# Nanobody substitutions at the surface of ribosomal protein uL5

Target, large ribosomal subunit protein uL5 from Planctomycetota: MEKTTKPRLRKIYDEQVRSRLKNDFNLGNVMQIPRLKKITVNMGLGVEAKDKRHLAAHTDELSKITSQKPMLQHARKSAATFKLRQGDPVGLKVTLRGERMWYFLDKLVNVAIPRIRDFNGIKPGFDRRGNFTFGLTDQTIFPEVKIDKVTRQQGMDVCLTISGGSDDLSRAMLEGLGFPLKRKAQAKGKA

Starting nanobody (VHH): QVQLQESGGGLVQAGSSLRLACAATGSIDSIFVMGWYRQAPGKQRGMVAIIVYGGGTDYADSVKGRFTISRDNAKNTVYLQMNSLKPEDTATYYCHALVRLRDDESGKWYAYWGQGTQVTVSS

Structure prediction before any mutation:
Amino acid sequence: MEKTTKPRLRKIYDEQVRSRLKNDFNLGNVMQIPRLKKITVNMGLGVEAKDKRHLAAHTDELSKITSQKPMLQHARKSAATFKLRQGDPVGLKVTLRGERMWYFLDKLVNVAIPRIRDFNGIKPGFDRRGNFTFGLTDQTIFPEVKIDKVTRQQGMDVCLTISGGSDDLSRAMLEGLGFPLKRKAQAKGKA
Amino acid sequence: QVQLQESGGGLVQAGSSLRLACAATGSIDSIFVMGWYRQAPGKQRGMVAIIVYGGGTDYADSVKGRFTISRDNAKNTVYLQMNSLKPEDTATYYCHALVRLRDDESGKWYAYWGQGTQVTVSS
Repeated sequence: MEKTTKPRLRKIYDEQVRSRLKNDFNLGNVMQIPRLKKITVNMGLGVEAKDKRHLAAHTDELSKITSQKPMLQHARKSAATFKLRQGDPVGLKVTLRGERMWYFLDKLVNVAIPRIRDFNGIKPGFDRRGNFTFGLTDQTIFPEVKIDKVTRQQGMDVCLTISGGSDDLSRAMLEGLGFPLKRKAQAKGKA
Repeated sequence: QVQLQESGGGLVQAGSSLRLACAATGSIDSIFVMGWYRQAPGKQRGMVAIIVYGGGTDYADSVKGRFTISRDNAKNTVYLQMNSLKPEDTATYYCHALVRLRDDESGKWYAYWGQGTQVTVSS
């Protein structure tokens, strides 16, 4: 199937970012160029997931934000302090791939993040394999969430799974896509 | 440091147009977003229009269809074209930018504001 229009950020990645990374990092093999594989969005609800009204409301919110039905997550261990039993609902998860992934990424960078109050940059959350995770504290930064219908403020974790195996490569890729990351602190003796 | 220099404000009649400009100068590594906020007396400063350097724009509902934000490809300058001005648009307009500095060790992004330019729309 031939498409005449790509998601905007995928076009930027294909036409600009890949070649820049290859040249800047002297990559000899196209398999070394980092690729965005998936985005996982996770709402950890904890004990609030037992409240069917809250669970339904946040399921609807996350479904609208991602254009995809969330999967219900269940506790694997009991946690007496929080009155959680094995098998209790605890959260919502969406895994985005393909075009939905690229459209969500574009919305995140160009619509949602600019709406964050007192924003001073995204703290890098790389896992030494080039994957990136960061948190959002307020779902209302997404325009799909109607403020007058919100019953609870609820954050989410966004995990970008990136092939390539290097935090520095993934950082450069994300900056090339417009992510407002805080700069890596300069270490004495970088030589 | 970064300075935001605004221009283009003034006194106009309702239905008229104005074009605001804001140039960002200084030790700039990267800009994430630039835009315009306004504050009328006795009110909180509110967003009017922003442009994200990745290509997104956003507008306050009260100005959609009348105001257009744009940027210069070669410069760190944004423009606000304000058409069909109303007396309710009377305010001090402030340029805003979120910028990462070239020489700052923290690597943070900082908000910078212009001094403000007055726009007064008479009936």

The site combined a hydrophobic patch on the target (Val109, Ile113, Pro114, Phe119 and Pro180) with polar surroundings, including helical Arg8, Asn110 and Glu175 and the loops carrying Asn120 and Arg183. The binder's CDR1 rested on the patch, CDR2 lay against the helices, and CDR3 ran along the loops.

All structures and binding effects here are computational predictions that only experiments could confirm. Residues are numbered sequentially along each chain, without an antibody scheme. Each round was built on, and compared with, the best design so far, called the working design.

## CDR3 and the target loops

Round 1 tested L98Y+K108Q. Binder Leu98 had rested on target Phe119, while Lys108 grazed target Asn120 and Lys182. Predicted binding worsened. Tyr98 stayed on Phe119, Gln108 settled against Asn120 and Lys182, and binder Phe32 reached Phe119, but binder Gly55 lost its hydrogen bond to target Arg8. The bulkier tyrosine may have shifted the binder, although neither substitution was tested alone.

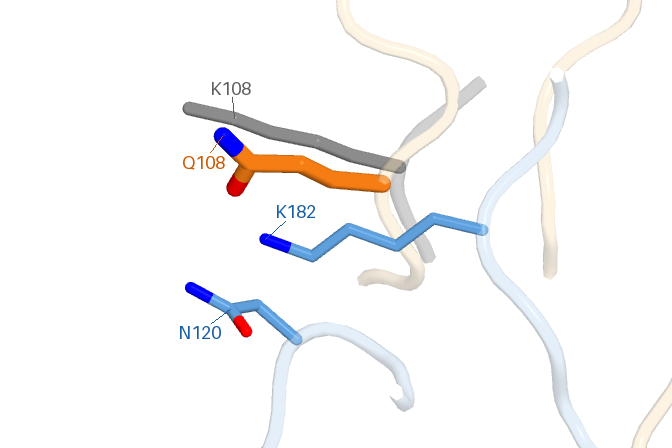
K108Q beside target Asn120 and Lys182, with the old side chain gray, the new one orange and target residues blue. Dashes in these pictures mark polar contacts in a single prediction; the text goes by what most predictions agree on, which may be fewer bonds.

Round 2 introduced R100Q+K108D. Binder Arg100 had formed a salt bridge with target Glu175, hydrogen-bonded to the Leu181 backbone and lain against the like-charged Arg183; Lys108 had made only glancing contacts. The computed result was a loss relative to the working design. Gln100 kept only the Arg183 packing, binder Trp109 lost its packing with target Leu181, and Asp108 paired with target Lys182. The new salt bridge and reduced repulsion apparently did not repay the loss of arginine's bonds.

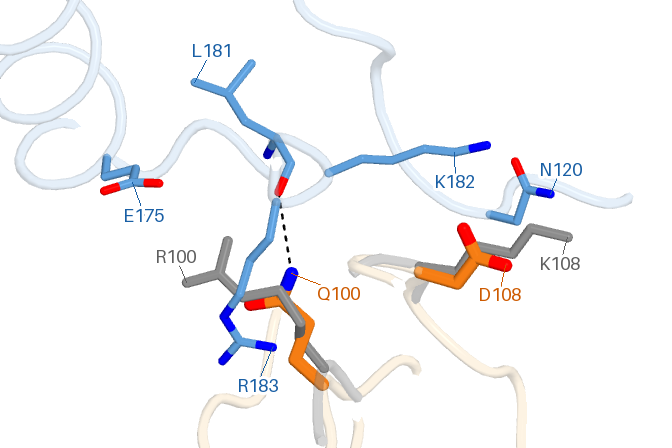
R100Q+K108D with target Asn120, Glu175 and Leu181 to Arg183.

Round 3 made R100Q+L101R, again replacing the partner of target Glu175, along with binder Leu101, whose backbone bonded to target Arg183. Modelled association was strongly disfavored. The variant could not be placed reliably, so its contacts were unknown. Adding a positive charge near Arg183 may have compounded the removal of Arg100.

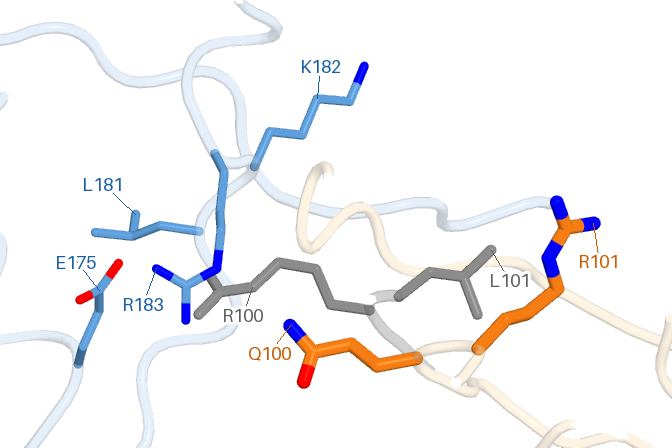
R100Q+L101R with target Glu175 and Leu181 to Arg183.

In round 4, G55L+R100Y changed binder Gly55, whose backbone bonded to target Arg8, and the arginine linking target Glu175 and Leu181. Predicted binding worsened sharply, and no dependable binding geometry emerged. Tyrosine cannot form arginine's salt bridge, and leucine restricts a backbone more than glycine does, so either could have contributed.

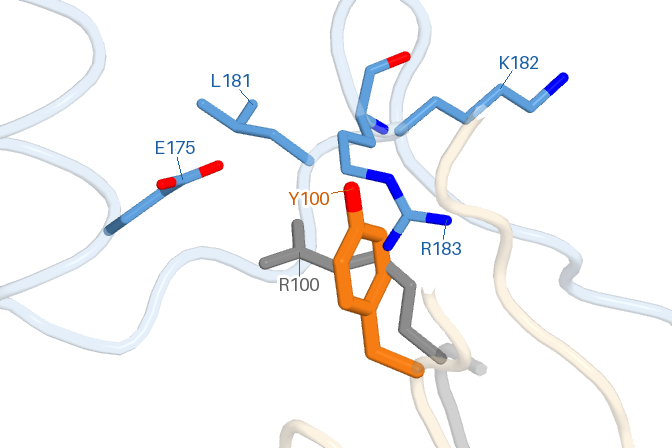
R100Y laid onto the earlier design's pose, near target Glu175 and Leu181 to Arg183.

## The helical face and its neighboring loops

Round 5 examined V52T+D58Q in CDR2. Binder Val52 had lain against target Asn110 and Pro114, whereas Asp58 had no lasting contact. The result was a predicted gain, and this variant became the working design. Thr52 packed against and hydrogen-bonded to Asn110. Gln58 bonded to the backbone of target Val111 and touched both Val111 and Arg115, while the backbone of binder Gly54 gained a bond to target Arg8. Threonine keeps valine's branched shape while offering a hydroxyl, and glutamine can donate a hydrogen bond that aspartate cannot, so both plausibly suited this polar edge.

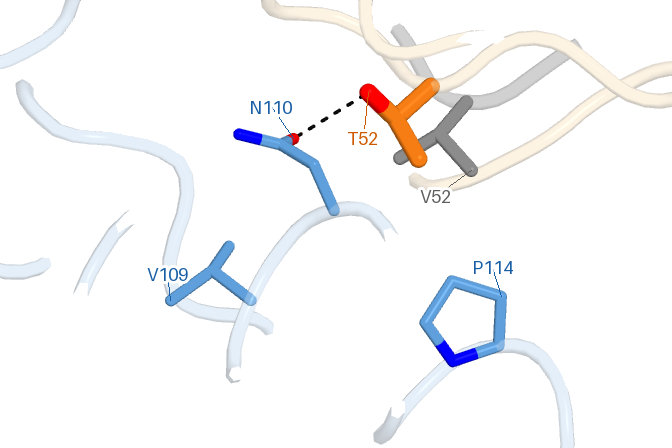
V52T beside target Val109, Asn110 and Pro114.

Round 6 applied R100K+R102S. Binder Arg100 had engaged target Glu175, Leu181 and Arg183, while Arg102 only brushed Arg183. Association was predicted to be strongly disfavored. Lys100 merely grazed Leu181, Ser102 made no stable contact, and binder Asp29, Leu101 and Gly107 all lost their bonds to Arg183. Positive charge alone therefore seemed insufficient at position 100, perhaps because lysine lacks arginine's flat, branched hydrogen-bonding group, though R102S may have shared responsibility.

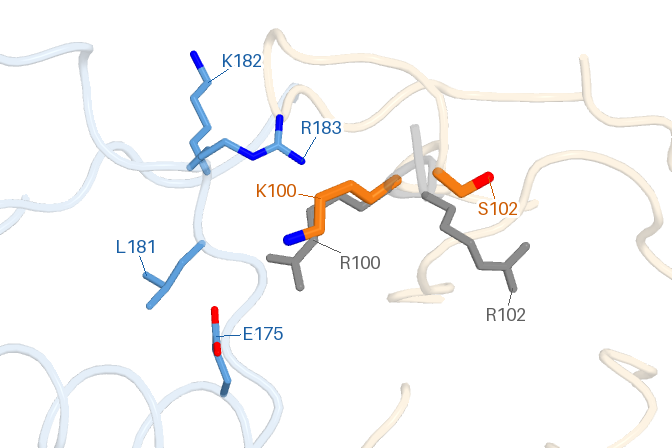
R100K+R102S with target Glu175 and Leu181 to Arg183.

Round 7 tested F32Y+L98G. Binder Phe32 had nestled among target Val109, Ile113, Pro114 and Pro180, and Leu98 against target Phe119. Computed binding became much worse, with no reliable placement of the binder. Likely costs were burying a hydroxyl in a nonpolar patch and removing the side chain that covered Phe119.

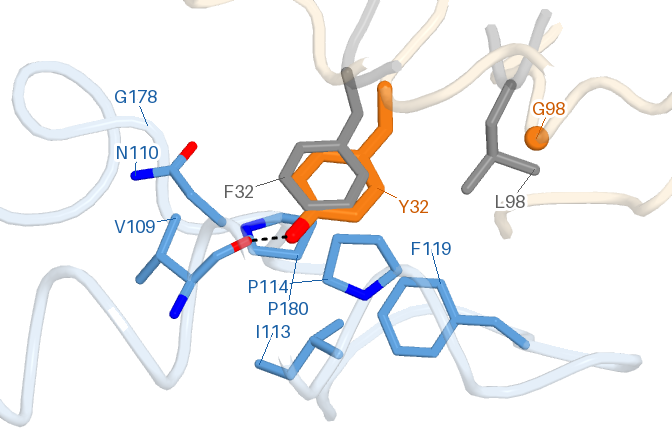
F32Y+L98G among target Val109, Ile113, Pro114, Phe119 and Pro180.

Round 8 made R102K+G107A. Binder Arg102 had skimmed target Arg183, with which Gly107 shared a backbone-to-backbone hydrogen bond. The modelled result was a loss. Lys102 had no persistent contact, while Ala107 kept the bond and added packing against target Lys182 and Arg183. These contacts did not readily explain the decline.

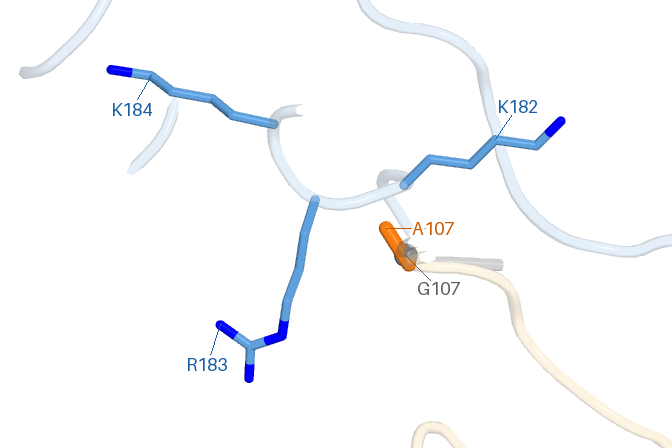
G107A beside target Lys182, Arg183 and Lys184.

Round 9 introduced V33L+G54V. Binder Val33 had lacked a steady partner, and Gly54 had bonded to target Arg8 through its backbone. Predicted association was favored over the working design, and both substitutions were carried forward. Leu33 reached target Pro114, and Val54 packed against target Leu9 and Ile12 in place of the Arg8 bond. The larger aliphatic side chains probably buried more nonpolar surface, though their separate contributions were unresolved.

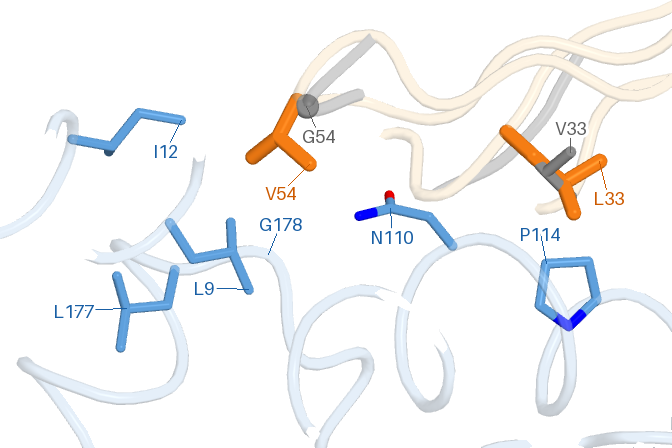
V33L+G54V with target residues including Leu9, Ile12 and Pro114.

## Around target Asn110, Asn120 and Glu175

Round 10 tested Q58E+W109Y. Binder Gln58 had bonded to the backbone of target Val111. Binder Trp109 had covered target Asn120, Gly121, Pro180 and Leu181, bonding to the backbones of all but Gly121. Predicted binding held about steady, and the working design was retained. Glu58 disengaged, while Tyr109 kept the Asn120 backbone bond and most of the packing but gave up Leu181 and the Pro180 bond. New contacts from binder Phe32 to target Phe119 and from binder Lys108 to Asn120 may have offset these losses.

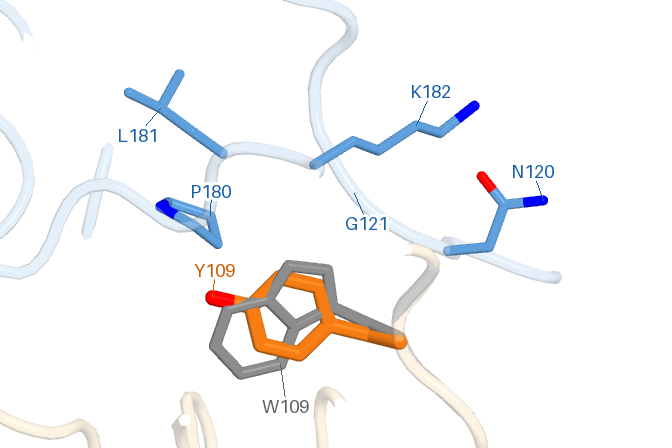
W109Y with target Asn120, Gly121 and Pro180 to Lys182.

Round 11 tried Q58E+W109L, replacing the same partners of target Val111 and of the Asn120 and Pro180 loops. The computed result was a large loss. Glu58 only grazed the target, and Leu109 kept the Asn120 bond but packed on target Phe119 and Asn120, leaving Pro180. Binder Phe32, Arg100 and Leu101 lost their links to target Val109, Glu175 and Arg183, respectively. Only position 109 differed from round 10, suggesting that an aromatic ring there helped seat the wider interface.

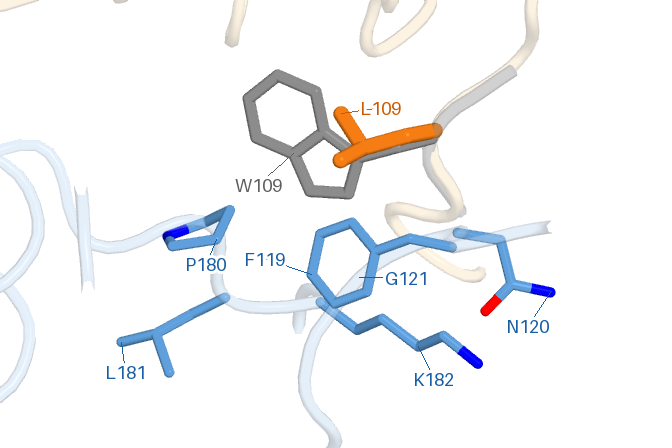
W109L with target Phe119 to Gly121 and Pro180 to Lys182.

Round 12 examined Y53R+W109Y. Binder Tyr53 had lightly touched target Gly178, and Trp109 had spanned the target's Asn120 and Pro180 loops. Modelled association was favored, making this the working design. Arg53 formed a salt bridge with target Glu175 and bonded to its backbone. Tyr109 behaved as in round 10, with the same added contacts from binder Phe32 and Lys108. The charge pairing, the adjusted packing or both may have helped, but neither substitution was isolated.

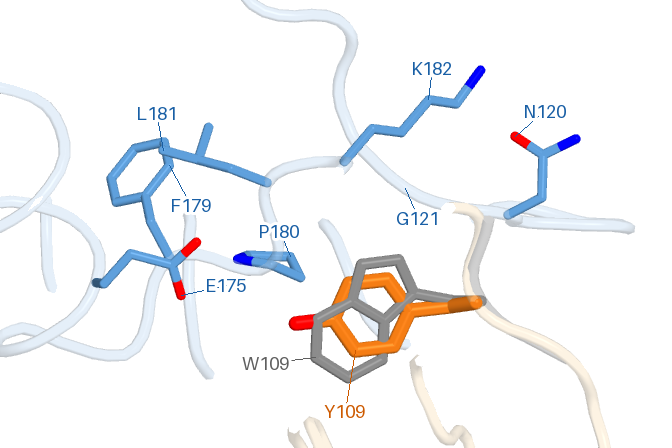
W109Y with target residues including Asn120, Gly121, Glu175 and Pro180.

Round 13 applied G56N+R102K to binder residues with only marginal contacts, Gly56 with target Arg8 and Asn110, and Arg102 with target Arg183. Predicted binding worsened. Asn56 bonded to Arg8 and the Asn110 backbone, and the Lys102 backbone bonded to Arg183, but binder Gly55 lost its Arg8 bond. Replacing glycine may have strained the CDR2 turn. Alternatively, R102K, shared with round 8, may have carried a cost that the contacts did not reveal.

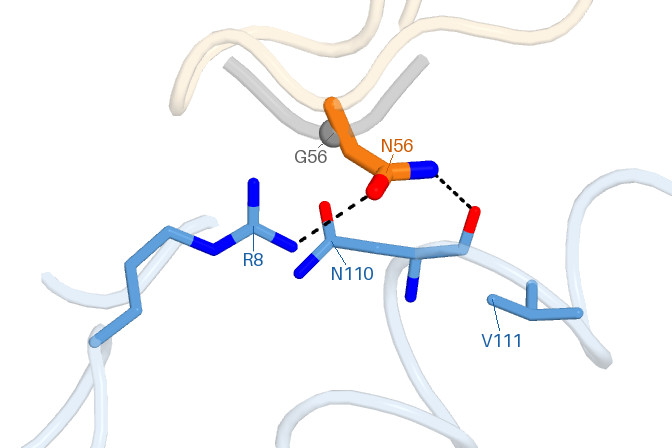
G56N beside target Arg8, Asn110 and Val111.

## The Arg183 segment and the hydrophobic patch

Round 14 made L101F+G107D, changing two binder residues whose backbones bonded to target Arg183. The prediction was a large loss relative to the working design. The binder adopted a different pose, with Phe101 lacking a stable contact and the Asp107 backbone bonding to target Arg152. The new side chains may have been incompatible with the loop shape that held Arg183.

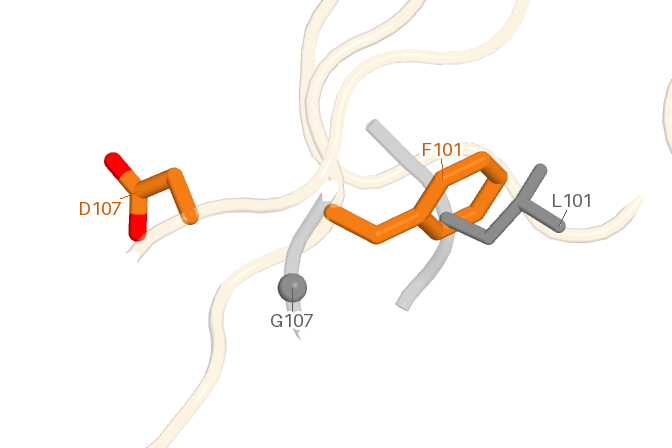
L101F+G107D with the old binder laid onto the new pose and no target residue near enough to draw.

Round 15 tested R53Q+E105D. Binder Arg53 had paired with target Glu175, while Glu105 brushed target Gln186. Predicted association was on par with the working design, which stayed in place. Gln53 only skimmed target Gly178, and Asp105 lightly touched target Arg183, Ala185 and Gln186. The Arg53 salt bridge thus appeared dispensable, unless E105D compensated, which cautioned against crediting it alone for round 12.

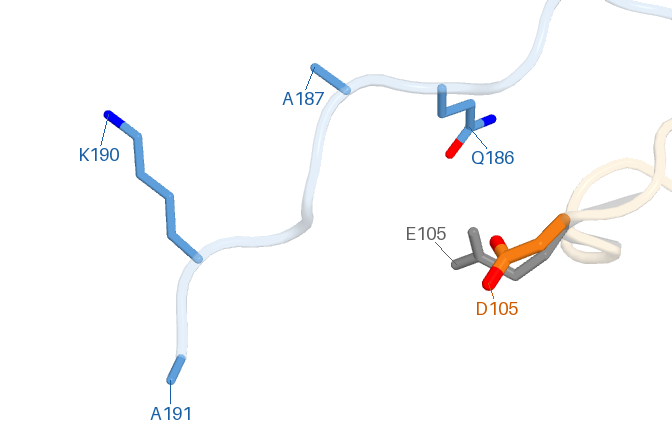
E105D with target Gln186, Ala187, Lys190 and Ala191.

Round 16 introduced F32L+D104K. Binder Phe32 had contacted the whole hydrophobic patch, and the Asp104 backbone had bonded to target Arg183. Computed binding deteriorated greatly, leaving no trustworthy pose. Leucine may have covered the patch less fully than a phenyl ring, and lysine may have been repelled by the basic segment around Arg183.

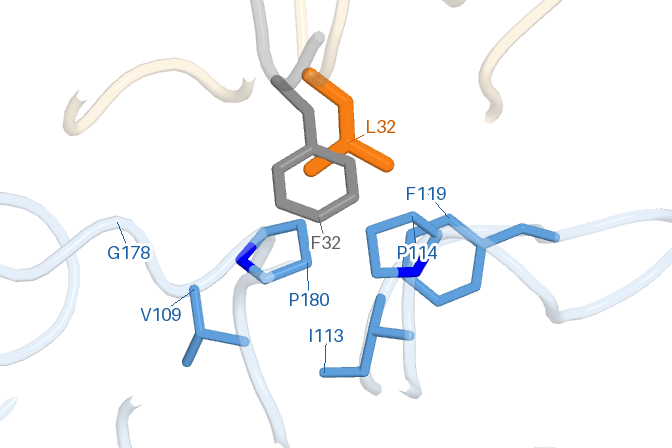
F32L among target Val109, Ile113, Pro114, Phe119 and Pro180.

In round 17, F32M+T52Q replaced the same phenyl ring and binder Thr52, the hydrogen-bond partner of target Asn110. The result was a large predicted loss, and the complex could not be modelled with confidence. Flexible methionine may have been a poor stand-in for a rigid ring, and glutamine may have been too long for a space that accepted valine and threonine.

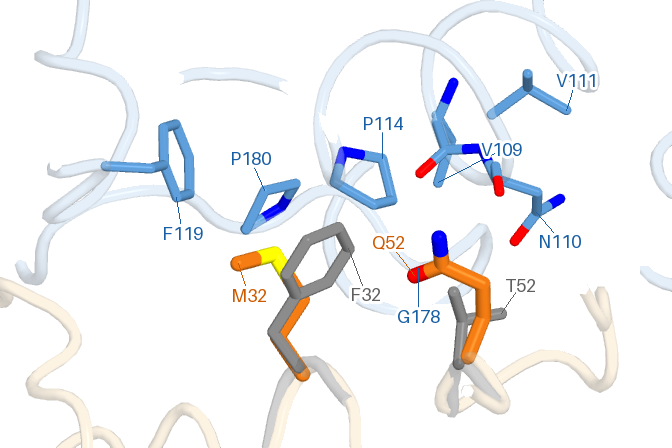
F32M+T52Q with target residues including Val109, Asn110, Pro114 and Phe119.

Round 18 examined G56H+R100V. Binder Gly56 had just reached target Arg8 and Asn110, while Arg100 had bonded to target Glu175 and Leu181. Modelled association was strongly disfavored, and the binder's position was uncertain. Valine offers neither arginine's reach nor its charge, and histidine may have crowded the CDR2 turn.

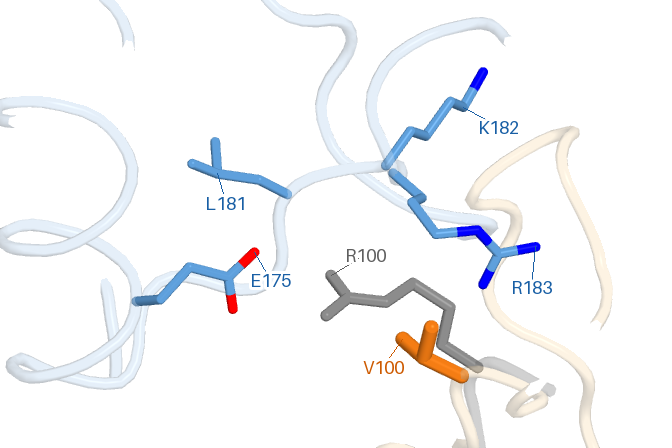
R100V laid onto the earlier design's pose, near target Glu175 and Leu181 to Arg183.

## The interface as a whole

The best design was the one from round 12, carrying V33L+V52T+Y53R+G54V+D58Q+W109Y. It was predicted to bind far better than the starting nanobody, with a confidently modelled interface. In that model, binder Gln58 still packed against target Val111 but bonded to the backbone of target Asn110.

Final sequence: QVQLQESGGGLVQAGSSLRLACAATGSIDSIFLMGWYRQAPGKQRGMVAIITRVGGTQYADSVKGRFTISRDNAKNTVYLQMNSLKPEDTATYYCHALVRLRDDESGKYYAYWGQGTQVTVSS

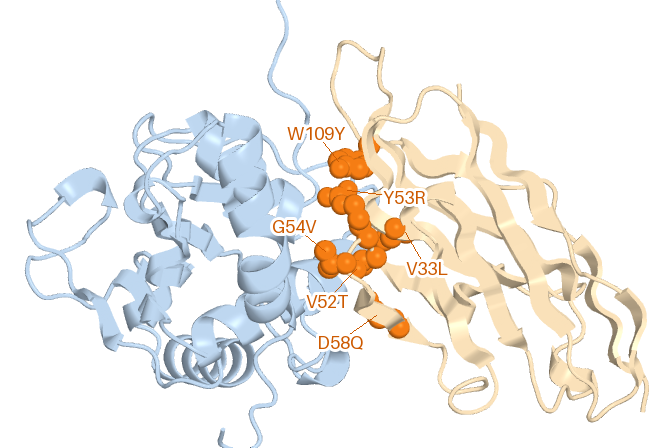
The whole final complex, with the target pale blue, the binder pale orange and side chains that differ from the start as orange spheres.

Against this target, the predictions favored a binder anchored by Phe32 on the hydrophobic patch, Arg100 between target Glu175 and Leu181, and an aromatic residue at 109, tyrosine or tryptophan, across the target's Asn120 and Pro180 loops. They also favored holding target Arg183 through binder Asp29 and the CDR3 backbone at 101, 104 and 107. Around this core, predicted gains came with aliphatic side chains at binder positions 33 and 54, a small hydroxyl-bearing residue at 52 and a neutral amide at 58, while 53 accepted arginine or glutamine.

The predictions disfavored variants that replaced binder Phe32 or Arg100, even conservatively, or put leucine at 109. Variants that gave side chains to binder glycines 55, 56 or 107, or altered Leu98, Leu101 or Arg102, also fared worse. Because substitutions came in pairs, most of these preferences remain inferences. Extra contacts alone did not ensure a predicted gain, and the favored designs extended the edge of the interface while preserving its core.